Scientist: The target is a CoA-binding domain-containing protein: MADMETIQNLIDKALDECTIAIVGLSPRIDRPSNEVARYLREVGYRIIPVNPLEKEILGERSYSALEEIAEPIGVVNIFKRPGEVEPVVKSAILIGAKYVWMQEGIVNDGAAEIAVSEGLIAIMDRCIKKEHEARAYRLKSGI

The starting antibody Fv is: VH: QITLKESGPTLVKPTQTLTLTCTFSGFRLSKTSGNASWIRQPPGKALEWLASINALDMKKYNPSLKSRLTVTKDTSKNQVVLTMTNMDPVDTATYYCARKALQYFAYWGQGTLVTVSS VL: DIQMTQSPSSLSTSVGDRVTITCRASQDISNFFAWYQQKPGKAPKLLIYDADDLESGVASRFSGSGSGTDFTFTISSLQPEDVATYFCQQNVGGLFTFGQGTKLEIK

In silico complex, binder last:
Amino acid sequence: MADMETIQNLIDKALDECTIAIVGLSPRIDRPSNEVARYLREVGYRIIPVNPLEKEILGERSYSALEEIAEPIGVVNIFKRPGEVEPVVKSAILIGAKYVWMQEGIVNDGAAEIAVSEGLIAIMDRCIKKEHEARAYRLKSGI
Amino acid sequence: QITLKESGPTLVKPTQTLTLTCTFSGFRLSKTSGNASWIRQPPGKALEWLASINALDMKKYNPSLKSRLTVTKDTSKNQVVLTMTNMDPVDTATYYCARKALQYFAYWGQGTLVTVSS
Amino acid sequence: DIQMTQSPSSLSTSVGDRVTITCRASQDISNFFAWYQQKPGKAPKLLIYDADDLESGVASRFSGSGSGTDFTFTISSLQPEDVATYFCQQNVGGLFTFGQGTKLEIK
């Protein structure tokens, strides 16, 4: 916690979580959310889809809302338009998540402030797949 | 640098309402990470979380005590206030205020002992 | 309601000994787990968060392990200043439950 000031340290700690809920996960293989989810499963994360339009994505039950998930969620990874992020953040707070992670191109400073007010960490405008790949490369290279 | 200090009565009679105040120094409750919690510890017993409040006035309470607890915040005074109704001798405890980081209580006040007896 | 069961309730060992304390959750809590130290008359101090992450300024002889339901706290070589009560905490769902504690003494 003393070294939580750098964004890279916050990202690295978020990547150490075990279970990631992916809000706005598409069942279409050609969508960025599906690509990210496939990668995260491949590298060992438990992935929980949140998409009310689907019963199942990538062989996992899809939930209509975060509040329906009964297990601990470390990271809430968000593939939603910026204007749709705040309700997701409030749901993440209610279920006791540790991190809210807005994907590339998604920024909502007001929603991030709400997350921080409850002691969550907000990551914005970053791709969790790219960050995991970069960290894996650094660990392999000794950097 | 960040300090929390509990204040209020040290002796309360059964059935009375306890009011405790936590004053923050070196930190503003109006900031985006401005949360506070109340935790008590009866002598020689386990810690028991009571209530939490954040900068947006979102509140959570221990379900077993919820009907007796109210937590409020006055950001102009940099204070958080706990009220607990219908006090009983079993509520005798040291009452702490604390601040969370990543859902862990990283900052604690020194606590105030509240004795409930006639 | 998640119950946290600590063992042992008390422990007396010698300086330099390895100390092990365990905590069991009534259900899977992943790594939503912490260890605290409390010395007599003092407020608790966070030692370990997320089950195995050492808090800043905490001595490296302290460590934590576990995930799911079973968690272990270790002092690799007991020092005189480690006399305290140690207790665990879960934080699933934005609610908090503490273990009853383990009183550690030197003998």

Colleague: All structures and outcomes here are computed predictions, untested by experiment.

Scientist: Numbering each chain sequentially, with H: for heavy, L: for light and no prefix for the target, what does L:F32K do?

Colleague: L:F32 lies against P72, I73, G74 and K98. The mutant ranks far worse than the start, which remains the reference. No reliable binding arrangement emerges, but lysine probably sacrifices aromatic packing while bringing positive charge beside K98.

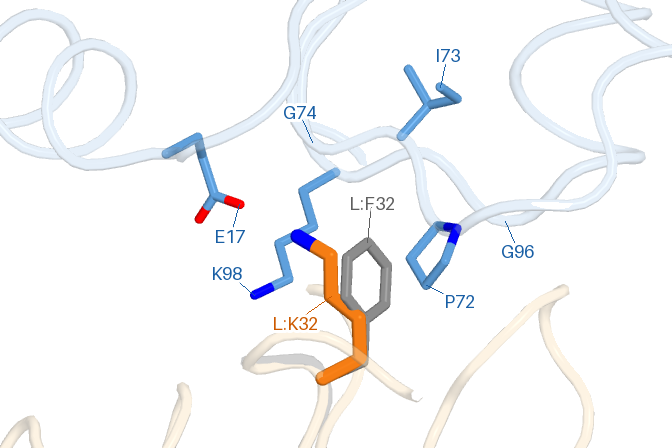
L:F32K overlaid on the reference pose, with the old side chain gray, the new one orange, and target residues including P72, I73, G74 and K98 blue. These views use one predicted model apiece and draw its polar contacts as dashes; the discussion ignores those that don't recur across predictions.

Scientist: What about L:G93F?

Colleague: This CDR-L3 glycine only grazes L94, I95 and G96. The mutant is a better predicted binder and becomes the reference. The ring rests on A70 and E71, apparently reaching a loop surface that glycine cannot cover.

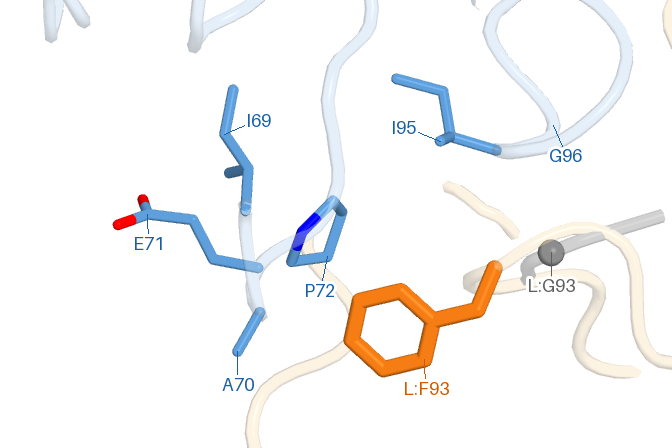
L:G93F with target A70, E71 and I95.

Scientist: And lengthening an amide with L:N31Q?

Colleague: L:N31 hydrogen-bonds to E17 and K98, and its backbone also bonds to K98. Glutamine ranks worse and is dropped. Only the backbone bond survives, suggesting that the extra methylene carries the amide out of position.

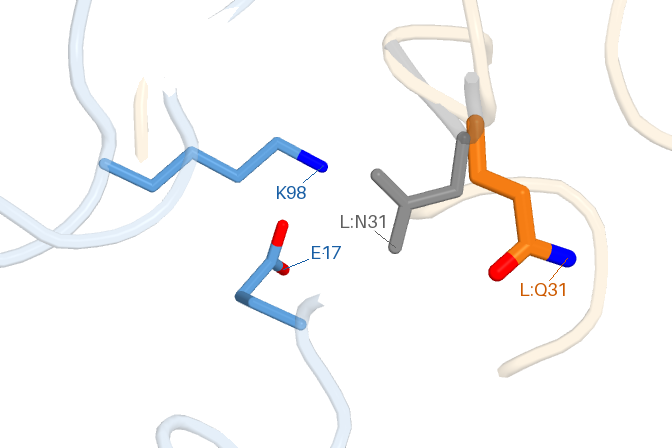
L:N31Q with target E17 and K98.

Scientist: How does H:G34A fare?

Colleague: H:G34, in CDR-H1, has no consistent target contact. The ranking hardly moves, so glycine stays. Alanine just brushes S117, probably too lightly to matter.

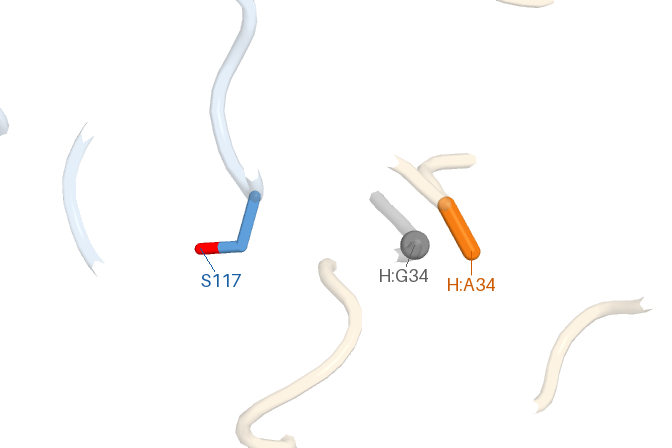
H:G34A with target S117.

Scientist: What happens with H:Q103K?

Colleague: The CDR-H3 glutamine skims A97, E118, G119 and L120. Lysine gives a poorer predicted binder and is not kept. It also skims G96 and K98 but makes no salt bridge to E118, while H:K60 loses its packing against L94. An unpaired charge near K98 may be the cost.

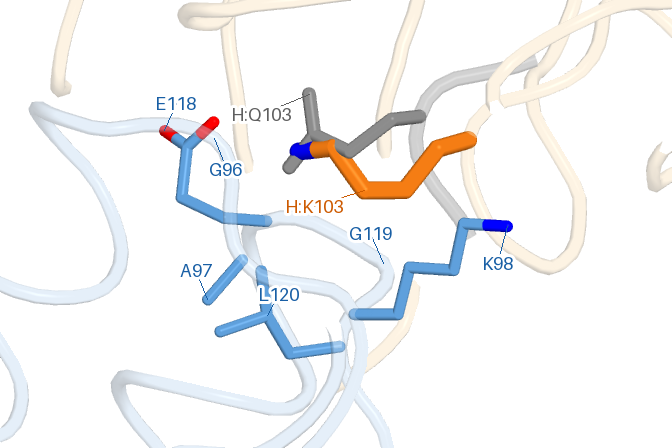
H:Q103K with target G96, K98 and E118.

Scientist: Suppose H:G34V and H:A101T come together?

Colleague: H:G34 has no steady partner, and H:A101 only grazes G119 in the reference. The pair ranks about the same and is set aside. Valine brushes S117, threonine and L:L46 pack against M1, and H:N35 hydrogen-bonds to E118. The contacts don't explain why these additions bring no gain.

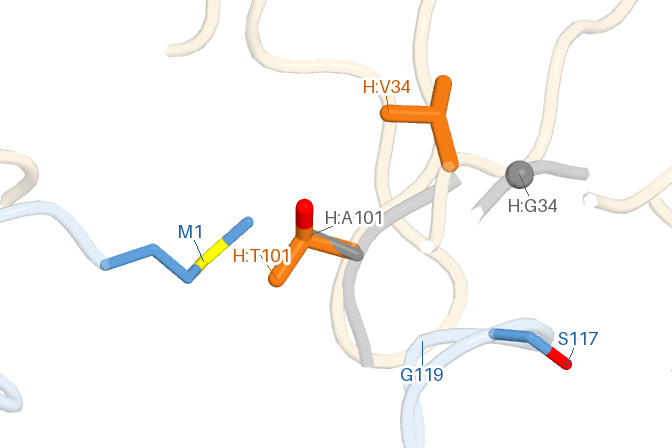
H:G34V and H:A101T with target M1, S117 and G119.

Scientist: And H:A101G?

Colleague: Starting from that same faint contact with G119, predicted binding is essentially unchanged, and alanine stays. Glycine has no lasting contact, while H:Q103 gains a hydrogen bond to the A97 backbone. The methyl group seems to contribute little.

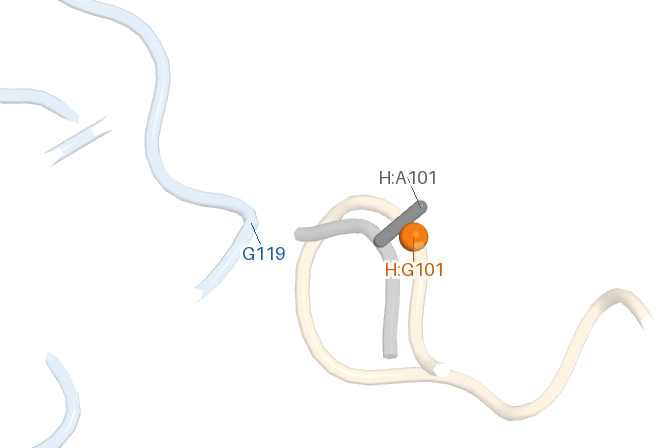
H:A101G with target G119.

Scientist: What of L:N31P with L:D53S?

Colleague: L:N31 bonds to E17 and K98, and L:D53 forms a salt bridge with K13. This mutant is a far poorer predicted binder and is discarded. It cannot be placed confidently on the target. Proline lacks the side-chain amide and backbone NH, and serine lacks the charge, so either or both could be responsible.

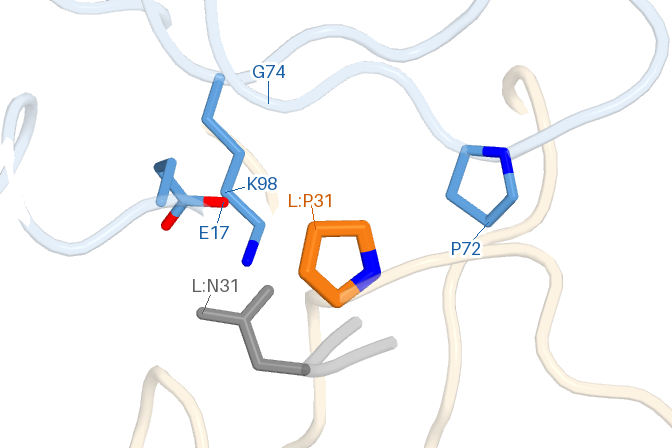
L:N31P overlaid on the reference pose, with target E17 and K98.

Scientist: How about H:N54H with H:L102G?

Colleague: H:N54 touches and hydrogen-bonds to E118. H:L102 sits against I121 and shares a backbone hydrogen bond with G119. The pair ranks better and becomes the reference. Histidine keeps the E118 contacts and reaches I93, while glycine merely brushes E118 and G119. H:A55 gains packing and a backbone bond with E118, and H:L56 meets K90. However, H:K100 loses its E118 salt bridge, and L:N31 its E17 bond and backbone bond to K98. Closer CDR-H2 contact may outweigh those losses, but neither mutation can take the credit alone.

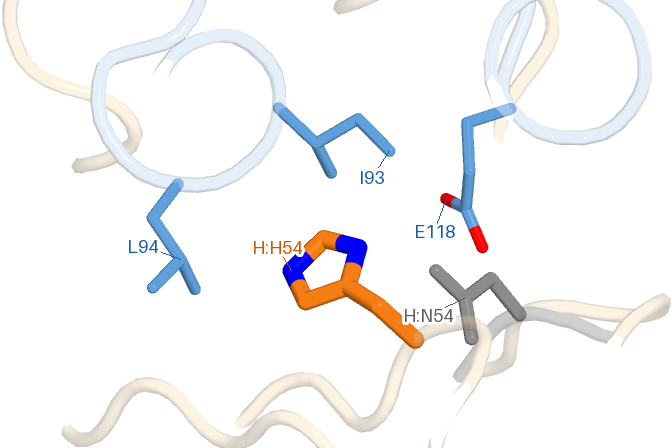
H:N54H with target I93, L94 and E118.

Scientist: What if that histidine changes, in H:H54Q?

Colleague: H:H54 contacts I93 and E118, hydrogen-bonding to the latter. The mutant ranks worse, so histidine stays. Glutamine retains only the packing against E118, although H:G102 gains a backbone bond with G119. The rigid ring probably combines packing and hydrogen bonding more readily than this flexible amide.

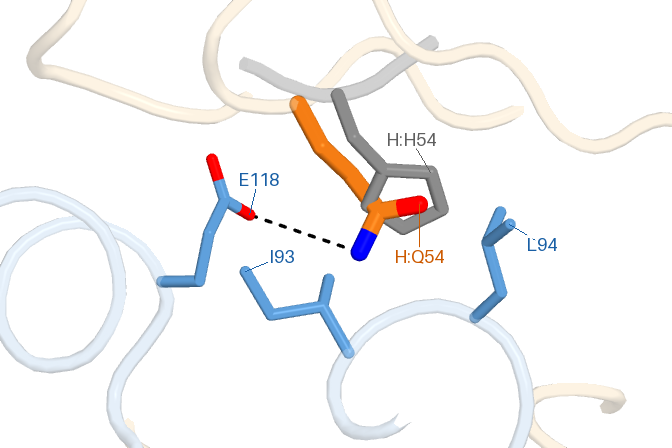
H:H54Q with target I93, L94 and E118.

Scientist: What does L:G94H do?

Colleague: L:G94 makes a backbone-to-backbone hydrogen bond with I95. Histidine yields a better predicted binder, the new reference. It bonds instead to the I93 backbone and lies against G96. H:K100 regains its E118 salt bridge and bonds to that residue's backbone, and L:N31 recovers E17. Some contacts go, including H:T32's backbone bond to S117 and H:Q103's packing on G96. A polar ring seems to suit the backbone at this helix end, though the distant changes may also contribute.

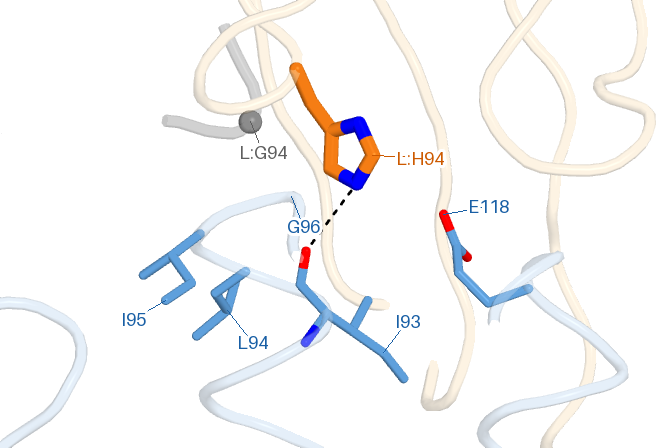
L:G94H with target I93, I95 and G96.

Scientist: And L:F32R?

Colleague: The phenylalanine still covers P72, I73, G74 and K98. With arginine the design ranks far worse and has no dependable pose, so the reference stands. As with lysine, losing the ring and adding positive charge near K98 are plausible causes, which these mutants cannot separate.

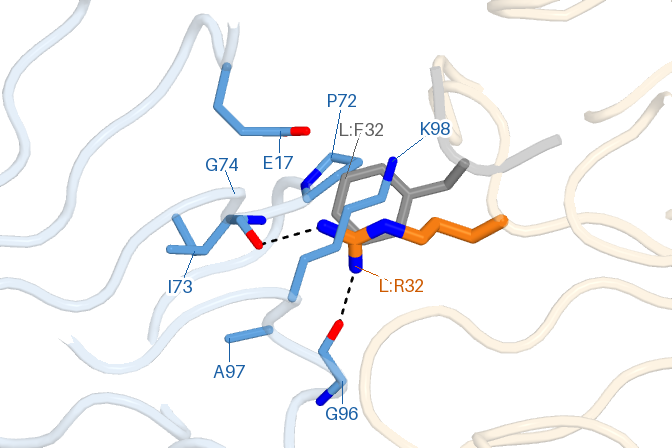
L:F32R overlaid on the reference pose, with target P72, I73, G74 and K98.

Scientist: How do L:S30L and L:N31E do together?

Colleague: L:S30 rests on P72, and L:N31 hydrogen-bonds to E17 and K98. The result is a much poorer predicted binder, and neither mutation is kept. Its placement is uncertain. Glutamate might repel E17, or leucine might crowd P72.

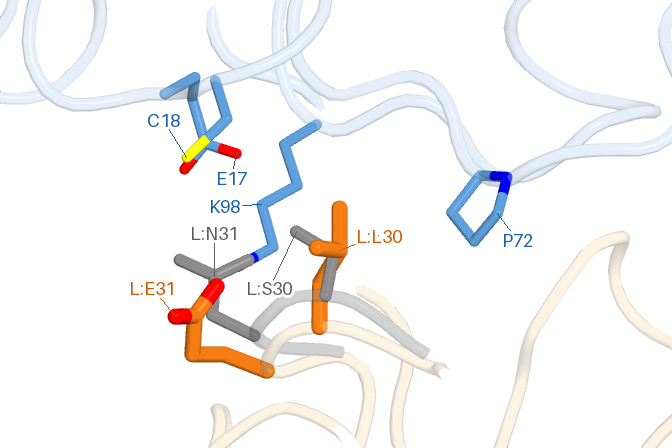
L:S30L and L:N31E with target E17, P72 and K98.

Scientist: What about H:Y104W?

Colleague: The tyrosine is only in glancing contact with K98. Tryptophan ranks worse and is dropped. It finds no steady partner, while H:L56 loses I114 and H:M58 loses K90 and I93. The larger ring may shift how the heavy chain sits, loosening CDR-H2 indirectly.

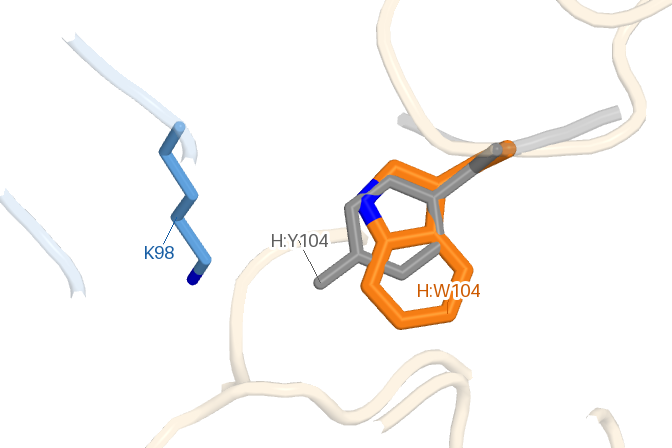
H:Y104W with target K98.

Scientist: And H:L56F combined with H:G102L?

Colleague: H:L56 packs against K90 and I114, while H:G102 skims E118 and G119. This ranks far worse, leaving the reference unchanged. Phenylalanine keeps both partners and adds E86, and leucine contacts M1 and I121 and restores the G119 backbone bond. Other hydrogen bonds appear too, but E118 loses its packing with H:H54 and its salt bridge and backbone bond with H:K100. The added bulk may disturb the fit around E118, though neither mutation is isolated.

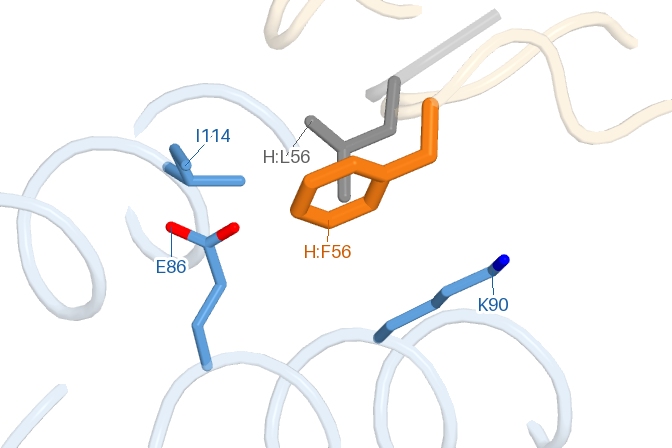
H:L56F with target E86, K90 and I114.

Scientist: What comes of L:I29V with L:D50P?

Colleague: L:I29 grazes P72. L:D50 packs against K98 and forms a salt bridge with it, despite lying near the like-charged E17. The pair makes a far poorer predicted binder and is not kept. Valine still grazes P72, proline hardly reaches K98, and H:Q103 gains a bond to the A97 backbone. The lost salt bridge or proline's constraint on the loop is a likely cause, but valine cannot be cleared.

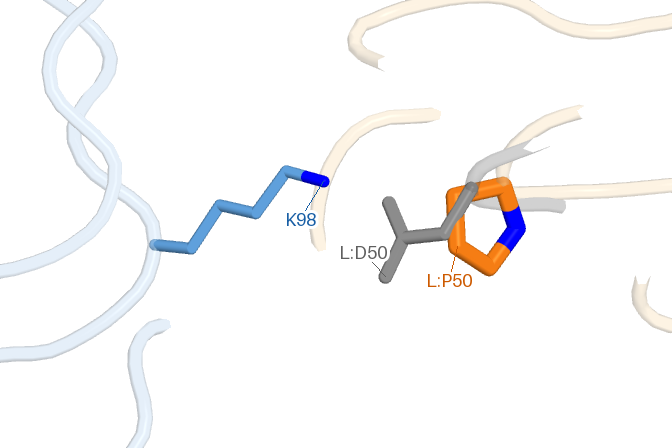
L:D50P with target K98.

Scientist: Which design is best overall?

Colleague: The one carrying H:N54H, H:L102G, L:G93F and L:G94H. It ranks far better than the start, and its interface is predicted with confidence: VH: QITLKESGPTLVKPTQTLTLTCTFSGFRLSKTSGNASWIRQPPGKALEWLASIHALDMKKYNPSLKSRLTVTKDTSKNQVVLTMTNMDPVDTATYYCARKAGQYFAYWGQGTLVTVSS VL: DIQMTQSPSSLSTSVGDRVTITCRASQDISNFFAWYQQKPGKAPKLLIYDADDLESGVASRFSGSGSGTDFTFTISSLQPEDVATYFCQQNVFHLFTFGQGTKLEIK

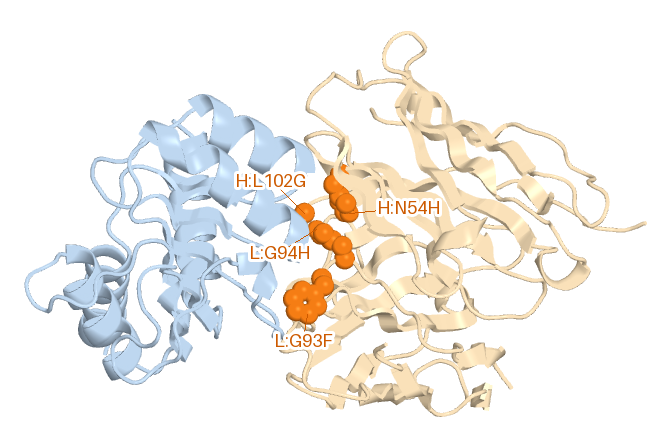
The final complex, with the target pale blue, the binder pale orange and side chains that differ from the start as orange spheres.

Scientist: So what does this target want from a binder?

Colleague: The predictions favor surrounding K98 with an aromatic ring at L:32, which also covers P72 through G74, a short amide at L:31, and probably an acid at L:50. An acid at L:53 pairs with K13, though its contribution is not isolated. In CDR-L3, they favor phenylalanine at L:93 against A70, E71 and I95, and histidine at L:94 for the I93 backbone.

On the heavy chain, the preferred arrangement holds E118 with H:H54, H:K100 and the H:A55 backbone, while hydrophobic H:L56 and H:M58 cover the neighboring helices. Glycine at H:102 appears preferable to leucine, though only paired mutations support that. The predictions argue against positive charge at L:32 or H:103, glutamine at L:31 or H:54, tryptophan at H:104 and, less certainly, proline at L:31 or L:50. Extra contacts alone do not ensure a better predicted binder, especially when those around K98 or E118 are lost.